# Tuning an antibody Fv against O04291

A lone tyrosine is the only aromatic residue at this site on the target, UniProt O04291. It lies on a strand, and the rest of the site includes aliphatic and acidic strand residues, a proline-rich loop and a lysine on a helix.

Target sequence: DANNPAGLLSIAEEALAEFLSKATGTAVDWVQMIGMKPGPDSIGIVAISRNCSGIAARACGLVSLEPMKVAEILKDRPSWLRDCRSVDTLSVIPAGNGGTIELIYTQMYAPTTLAAARDFWTLRYSTCLEDGSYVVCERSLTSATGGPTGPPSSNFVRAEMKPSGFLIRPCDGGGSILHIVDHVDLDAWSVPEVMRPLYESSKILAQKMTVAALRHVRQIAQETSGEVQ

Starting Fv: VH: QVQLVQSGAEVKKPGASVKVSCKGSGYTFTAYYMYWVRQAPGQGLEWIGYINPNSGATTYNQKFKDRATMTVDKSISTAYMELSRLRSDDTAVYYCTRSGSEYPHYMDVWGQGTLVTVSS VL: DIVMTQSPDSLAVSLGERATINCKSSQSVFYSRNNKNYLTWYQQKPGQPPKLLIYWASTRESGVPDRFSGSGSGTDFTLTISSLQAEDVAVYHCQQYYSLPFTFGQGTKLEIK

The predicted pose of the binder on its target:
């Protein structure tokens, strides 16, 4: 499968469709967080999941950079995600319409002294939609999805990213509306059972990634004296 | 063309239940949240709740939580709202309405309404 | 619950004149993290269900004439019809979707003078 670009494109397109359904549709049972007190609504999160595998969060924000620039910044995960230890892009495959498919190995720092650090083996698909929106979506490659086997997971617990990513829509008057969906399963089974409720309720991890991305893009826009507000 | 077609008018006695149906057509039924809203005669609109037709998950306005039940049958693209222990002040036109596809959402398509009259 | 209060309850405006409808929320419906006001306006003609006009306080729905405009922020919002036409006779409702439960204003009836 690593040598089959059509197979990888099929995985990428299915991930994109699922991601868009999460970002704009009903693929996840979202609980709206806007206006809830005392909710987790302090930093740009607009919804969190219920009744799904893993933990999902959705955020929406206005940023004062053009869509392609926002996508470029967010692809550099170590620059905005504090817990990201490393990102290795092992393969880059052009998709036929100007998009790209990347095979990525990511290592994260351990979230606590009680849990092993996690790693991810993922396919990331970047493309421009017909309405001018830019999308960067990503999902883990597993035996269930097909695709090439990733690096061995020595000293890490392999976690699963379900289709997640960024939908970046151009605004009238410049700038972008950034939609973020972050849907991960950190394999709570590797945590001692007495500690599992802390991890299973740790929507904080998904929220951290979502908040970090939004804050970083806003900060970059401010530092460049952005051409748009 | 996107349509929501609701069941016909109902007359009920106090204490009874009513179940209103709403059939969606012209779009992928499971891809959009479904909302229920009512309007008592000469009064404003009142939100009852919404359902995710893909999963069946519901969120209710607390005012209706113990009396309203929203369900879907996705095989026939139909949503239902049942209101139990009816009172005379439940007399209203009941609407189903679909969310928009963009987030944050607005209610972009409305059913024609179902008049429910509760009288002795 | 966020209470939405419209004013006036009814008004009559001559054809071609400007109509102004106000909506006030008991709490802010502005979300500073995305700079959006979570407020919609609906038009409800006699015997018909409501129809979406404006969302995010000021964004017109596709197909809505540009004589309709929305403005305001936070707690105070305005729907303006710049040149009233006969087909604009309706009840107009504001609605917040900032927090659950979603709530509507009581409606403003607009008639031709």
């Amino acid at each position: 499968d690593a040598n089959n670009p059509a197979g990888l494109l099929s995985i990428a397109e299915e991930a994109l469709a699922e991601f868009l359904s999460k970002a704009t549709g009903t693929a996840v049972d979202w609980v709206q967080m806007i206006g809830m007190k005392p909710g987790p609504d302090s930093i740009g999160i607009v919804a969190i999941s219920r009744n799904c595998s893993g933990i999902a969060a959705r955020a929406c924000g206005l940023v004062s950079l053009e869509p392609m620039k926002v996508a470029e910044i967010l692809k550099d995960r170590p620059s905005w995600l504090r817990d990201c230890r490393s990102v290795d892009t092992l393969s880059v495959i052009p998709a036929g319409n100007g998009g790209t498919i990347e095979l990525i190995y990511t290592q994260m720092y351990a979230p606590t002294t009680l849990a092993a650090a996690r790693d991810f083996w993922t396919l990331r698909y970047s493309t421009c939609l017909e309405d001018g929106s830019y999308v960067v979506c990503e999902r883990s490659l597993t035996s269930a999805t097909g695709g090439p086997t990733g690096p061995p997971s020595s000293n890490f617990v392999r976690a699963e990213m379900k289709p997640s990513g960024f939908l970046i829509r151009p605004c009238d008057g410049g700038g972008s509306i950034l939609h973020i969906v972050d849907h991960v399963d950190l394999d709570a089974w590797s945590v001692p059972e007495v500690m599992r409720p802390l991890y299973e309720s740790s929507k904080i991890l998904a929220q951290k990634m979502t908040v970090a991305a939004l804050r970083h893009v806003r900060q970059i826009a401010q530092e460049t004296s952005g051409e748009v507000q | 063309q996107v349509q929501l077609v609701q069941s016909g008018a109902e007359v009920k006695k106090p204490g009874a239940s009513v179940k209103v149906s709403c059939k969606g057509s012209g779009y992928t039924f499971t891809a959009y949240y479904m909302y229920w809203v009512r309007q008592a005669p000469g009064q404003g609109l009142e939100w009852i709740g919404y359902i995710n037709p893909n999963s069946g998950a519901t969120t209710y306005n607390q005012k209706f939580k113990d009396r309203a039940t929203m369900t879907v049958d996705k095989s026939i693209s139909t949503a239902y709202m049942e209101l139990s222990r009816l009172r005379s002040d439940d007399t209203a036109v009941y609407y189903c309405t679909r969310s928009g596809s963009e987030y944050p959402h607005y209610m972009d398509v409305w059913g024609q309404g179902t008049l429910v009259t509760v009288s002795s | 619950d966020i209470v939405m209060t419209q004013s006036p309850d009814s008004l009559a405006v001559s054809l071609g004149e400007r109509a102004t409808i106000n909506c006030k929320s008991s709490q802010s419906v502005f979300y500073s993290r995305n700079n959006k006001n979570y407020l919609t306006w609906y038009q409800q003609k006699p015997g018909q269900p409501p129809k979406l006009l404006i969302y995010w306080a000021s964004t017109r729905e596709s197909g809505v004439p540009d004589r309709f405009s929305g403005s305001g922020s936070g707690t105070d919002f305005t729907l303006t019809i710049s040149s009233l036409q006969a087909e604009d006779v309706a009840v107009y409702h504001c609605q917040q979707y900032y927090s659950l439960p979603f709530t509507f204003g009581q409606g403003t009836k607009l008639e031709i003078k």

Structures and outcomes here are all computed, so each verdict comes from a model's assessment of the interface, with no experiment behind it. Binder residues are marked heavy or light and numbered sequentially along each chain, without an antibody numbering scheme. The parent is the best design so far.

## Trial 1: heavy A31G and Y103S

With heavy A31G in CDR-H1 and heavy Y103S in CDR-H3, the design ranks just as poorly as the start. Both edits shrink side chains, but neither design docks reliably enough for contacts to be interpreted. The start remains the parent.

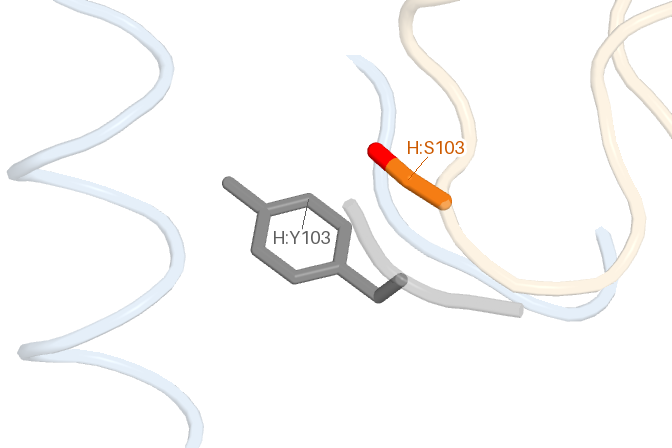
Heavy Y103S is shown with the old side chain gray and the new one orange; target residues, blue in close-ups, are too distant to appear. Only one of the repeated predictions is pictured each time, with dashes for its possible hydrogen bonds; the text follows the consensus of the predictions, so the two can differ.

## Trial 2: heavy T97A and Y103K, light S99N

Heavy T97A and Y103K in CDR-H3, together with light S99N in CDR-L3, leave the ranking equally poor. Trading a ring for a positive charge in this combination still gives no dependable binding mode, and the edits are dropped.

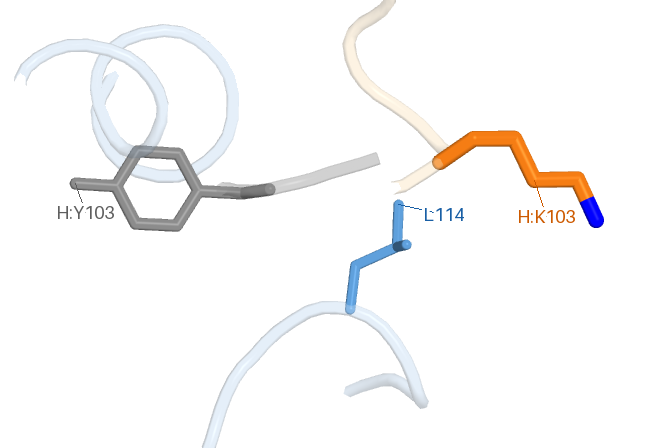
Heavy Y103K appears with target Leu114, the old binder overlaid on the new pose.

## Trial 3: heavy A31D, light T59R

The design carrying heavy A31D and light T59R is expected to be a far stronger binder. A well-defined complex emerges, in which heavy Asp31 hydrogen-bonds to Ser154 in the target's proline-rich loop. Light Arg59, in CDR-L2, makes no consistent contact with the target.

A carboxylate can accept a hydrogen bond where alanine's methyl cannot, so the aspartate is the likelier contributor, although this trial does not separate the edits. Both enter the parent.

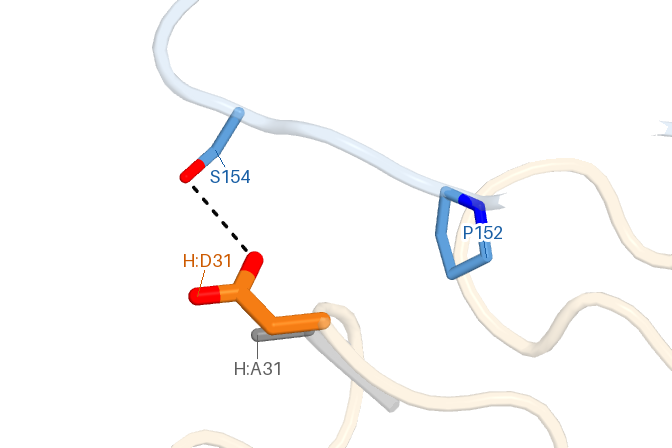
Heavy A31D appears with target Pro152 and Ser154, the old binder overlaid on the new pose.

## Trial 4: light Y98W

Light Y98W, in CDR-L3, ranks far worse. In the parent, light Tyr98 lies against target Val92, pairs with it backbone to backbone, and also hydrogen-bonds through its main chain to target Ser91. With tryptophan, the Fv's placement becomes uncertain. The larger indole may be harder to accommodate beside this strand, and tyrosine stays.

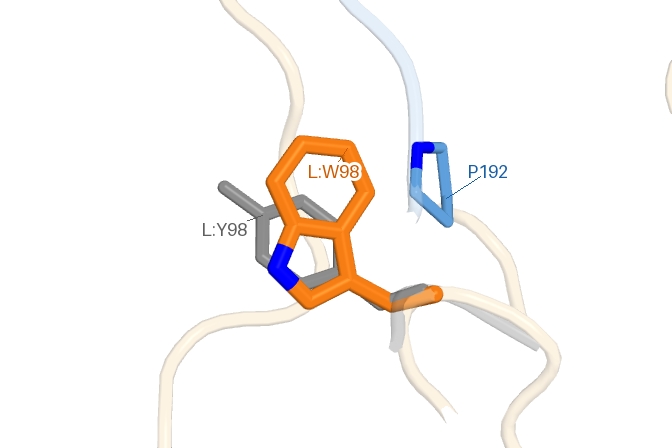
Light Y98W appears with target Pro192, the old binder overlaid on the new pose.

## Trial 5: heavy D31G, light F102L

Predicted binding is far weaker with heavy D31G and light F102L. Glycine removes the side chain that bonds to target Ser154, and the complex is no longer well defined. Light Phe102, in CDR-L3, has no persistent target contact to lose. That points toward the missing aspartate, though an indirect effect of the leucine is possible. Neither edit is kept.

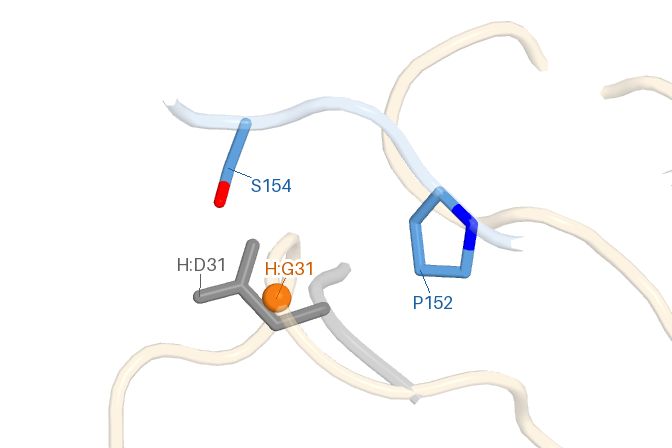
Heavy D31G is shown with target Pro152 and Ser154.

## Trial 6: heavy A57G and Y103K, light F30L

Combining heavy A57G, heavy Y103K and light F30L is computed to be favorable. Heavy Tyr103 rests on target Leu90, whereas its lysine replacement lies against target Tyr105 and hydrogen-bonds to the backbone of target Pro152. Lysine plausibly suits this spot because its methylenes can cover a ring while its amine reaches a carbonyl.

Heavy position 57, in CDR-H2, only grazes target Thr149 before and after, and light position 30, in CDR-L1, has no regular contact in either form. The lysine is the most visible change, but the gain belongs to the set, and all three edits carry forward.

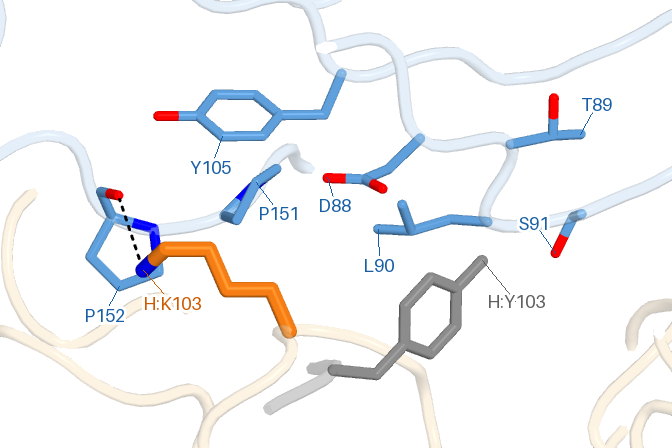
Heavy Y103K is shown among target residues including Leu90, Tyr105, Pro151 and Pro152.

## Trial 7: heavy G57Q, light R33Y and L100Y

Heavy G57Q with light R33Y and L100Y is expected to give a far weaker binder. In the parent, light Arg33 of CDR-L1 forms a salt bridge with target Glu72, leans on target Lys75 and bonds to that lysine's backbone. Light Leu100, in CDR-L3, sits against target Pro148.

The variant has no trustworthy docked arrangement. Crowding by the new rings or the glutamine is a possible cause, but no single edit can be blamed. The parent stands.

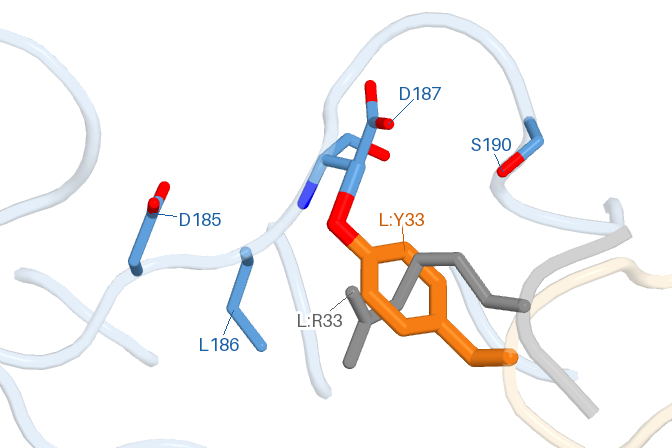
Light R33Y appears with target Asp185, Leu186, Asp187 and Ser190, the old binder overlaid on the new pose.

## Trial 8: heavy T59W, light Y31M and R33W

With heavy T59W, light Y31M and light R33W, the design ranks far worse. The parent's heavy Thr59, in CDR-H2, touches target Pro148 and hydrogen-bonds to the backbone of target Thr149. Its light Tyr31, in CDR-L1, covers target Thr89, Val92 and Glu102 and hydrogen-bonds to that glutamate.

Methionine lacks both ring and hydroxyl, while tryptophan demands much more room than threonine. Any of the edits might explain why the variant cannot be placed reliably, and all are discarded.

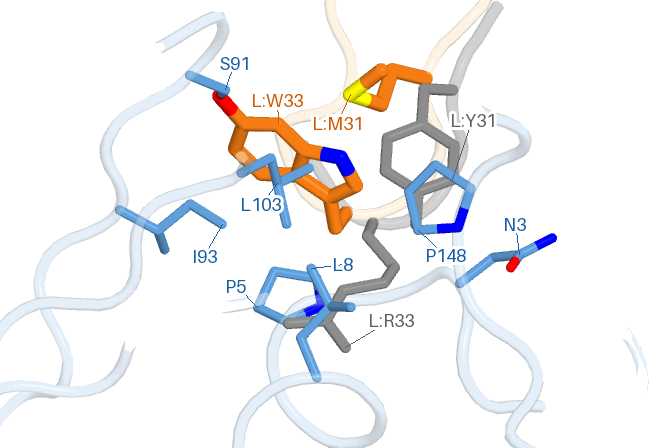
Light R33W and Y31M appear with target residues including Ser91, Ile93 and Pro148, the old binder overlaid on the new pose.

## Trial 9: heavy T97A, light R33S and F102L

Heavy T97A plus light R33S and F102L makes predicted binding slightly stronger. Light Ser33 merely brushes target Lys75, giving up the salt bridge to target Glu72. However, the arginine also sits near the positive charges of target Lys75 and Arg124, so relief of repulsion may offset that loss.

Heavy position 97 has no stable target contact either way, and light position 102 loses a marginal touch on target Ser91. Elsewhere, heavy Tyr33 and Lys103 gain packing against target Leu90, while light Ser99 loses its bond to the backbone of target Val92. The small gain cannot be assigned to one edit, and all three join the parent.

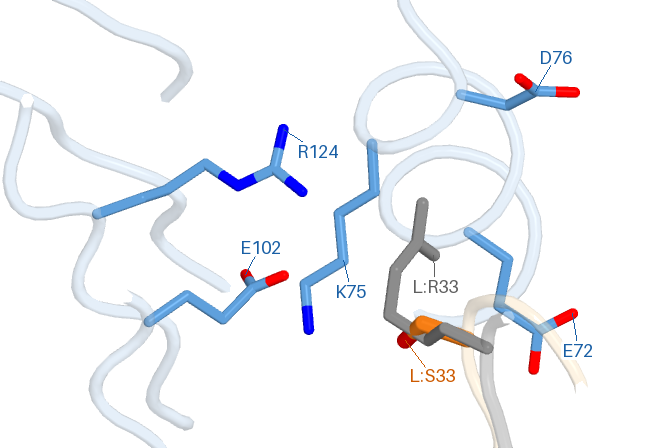
Light R33S is shown with target Glu72, Lys75, Asp76, Glu102 and Arg124.

## Trial 10: light Y98R

Light Y98R ranks about the same as the parent. Arginine preserves the backbone pairing and packing with target Val92, adds a hydrogen bond to that residue's backbone, and reaches target Pro94. Light Ser99 regains its bond to target Val92, and heavy His105 meets target Leu90, but heavy Lys103 stops packing against target Leu90, Tyr105 and Pro151.

The gains and losses may cancel, and a ring appears unnecessary at light position 98. The parent keeps its tyrosine.

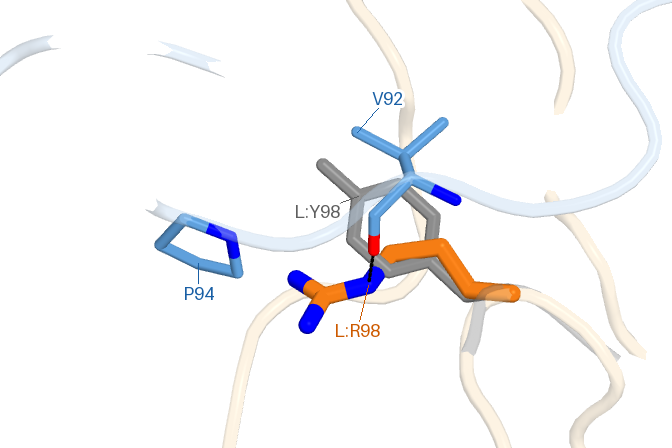
Light Y98R is shown with target Val92 and Pro94.

## Trial 11: light R59T and S99N

Light R59T and S99N leave predicted binding essentially unchanged. Light Asn99 hydrogen-bonds to the backbone of target Val92, which serine only skims, yet the added bond brings no evident benefit. Light position 59 holds no lasting contact as either residue. Its tolerated reversion supports heavy Asp31 as the main contributor in trial 3. Neither edit is adopted.

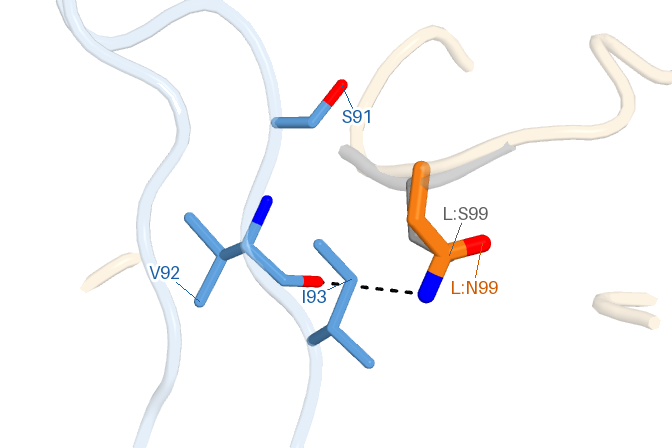
Light S99N is shown with target Ser91, Val92 and Ile93.

## Trial 12: heavy P104S, light R59T and S99N

Heavy P104S alongside light R59T and S99N is computed to be roughly neutral. Heavy Pro104, in CDR-H3, lightly touches target Thr89 and Leu90, and serine retains only the touch on the leucine. Light Asn99 again bonds to target Val92, with light Thr59 uninvolved.

Heavy Asp31 gains a bond to the backbone of target Ser154, and heavy His105 replaces heavy Lys103 against target Leu90. Proline's rigidity seems dispensable here, but the parent is unchanged.

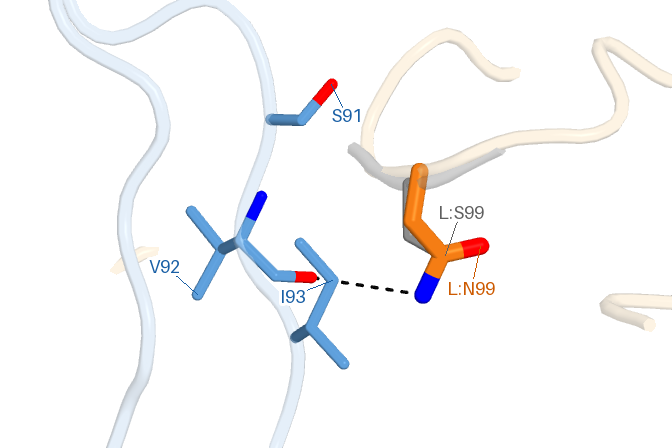
Light S99N in this variant is drawn beside target Ser91, Val92 and Ile93.

## Trial 13: light R59T, Y98W and S99N

Together, light R59T, Y98W and S99N are computed to be unfavorable. Light Trp98 keeps the pairing and packing with target Val92 and adds hydrogen bonds there and to target Ser91. Light Asn99 now only grazes that strand, and light Thr59 remains uninvolved.

Heavy Asn52, Thr58 and Thr59 gain contacts with target Thr149. Meanwhile, heavy Tyr33 loses packing against target Leu90 and Thr149, as does light Tyr31 against target Thr100. Since the other two edits are neutral together, tryptophan is the likely cause, consistent with trial 4. Its bulk may shift the Fv at the expense of those tyrosines. The edits are dropped.

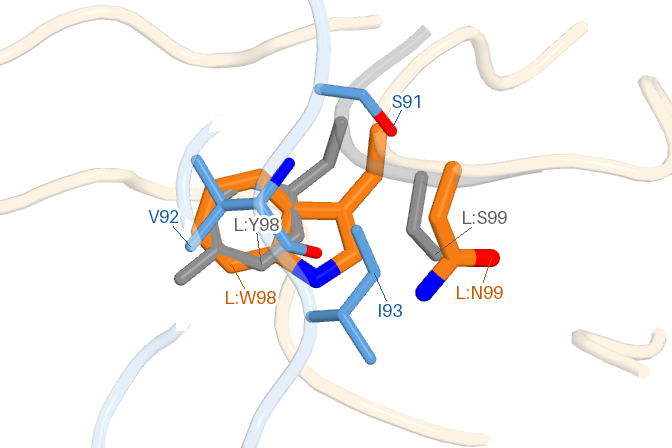
Light Y98W and S99N are shown with target Ser91, Val92 and Ile93.

## Trial 14: heavy S99E, light R59T

With heavy S99E and light R59T, predicted binding is probably weaker. Heavy Ser99, in CDR-H3, has no sustained target contact, and glutamate only just reaches target Pro152. Light position 59 again contributes no regular contact.

Heavy Tyr33 and Lys103 lose their packing against target Leu90, and light Tyr31 loses its contact with target Thr100. A longer, charged side chain without a clear partner may disturb the fit, though that reading is tentative. The parent is retained.

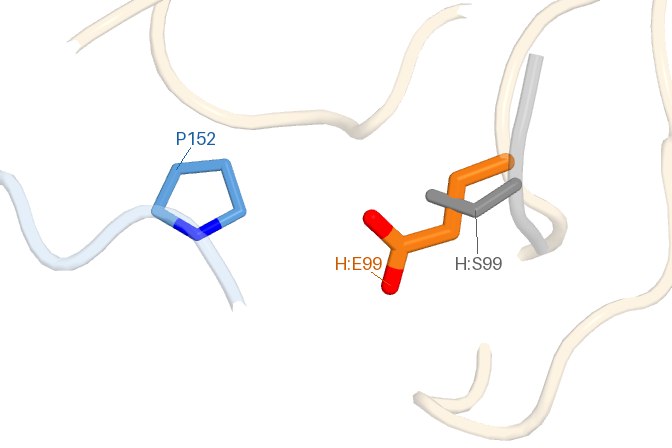
Heavy S99E is shown with target Pro152.

## The resulting design and what the target wants

The best design is the one from trial 9, which ranks far better than the start and has a confidently predicted interface. It carries heavy A31D, A57G, T97A and Y103K, and light F30L, R33S, T59R and F102L.

Final Fv: VH: QVQLVQSGAEVKKPGASVKVSCKGSGYTFTDYYMYWVRQAPGQGLEWIGYINPNSGGTTYNQKFKDRATMTVDKSISTAYMELSRLRSDDTAVYYCARSGSEKPHYMDVWGQGTLVTVSS VL: DIVMTQSPDSLAVSLGERATINCKSSQSVLYSSNNKNYLTWYQQKPGQPPKLLIYWASRRESGVPDRFSGSGSGTDFTLTISSLQAEDVAVYHCQQYYSLPLTFGQGTKLEIK

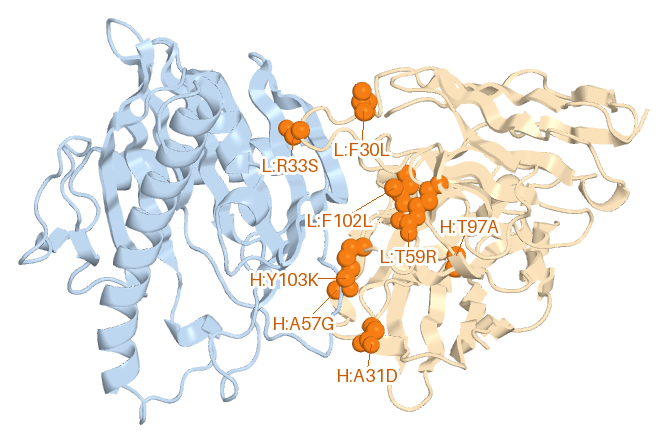
The whole final complex is shown with the target pale blue, the binder pale orange and side chains that differ from the start as orange spheres.

Along the target's proline-rich loop, the predictions favor hydrogen bonding backed by packing. An acceptor such as heavy Asp31 suits target Ser154, and the long, flexible heavy Lys103 spans target Leu90, Tyr105 and the Pro152 backbone. Heavy Tyr33, Tyr50 and Asn52 also bond to the loop's backbone, although no trial tests them. Heavy Thr59 and light Leu100 cover target Pro148, while framework heavy Lys65 pairs with target Asp1.

On the strands, the favored design uses the ring and hydroxyl of light Tyr31 at target Glu102, and light Tyr38 at target Thr89. Light position 98 pairs its backbone with target Val92, with tyrosine or arginine serving about equally. A small serine suffices at light position 33, near the target's mixed charges.

The predictions disfavor tryptophan at light position 98 and probably glutamate at heavy position 99. They also disfavor the combinations that remove heavy Asp31 or light Tyr31, or put large aromatics at heavy position 59 and light positions 33 and 100. Extra hydrogen bonds to target Val92 bring no predicted gain in these variants.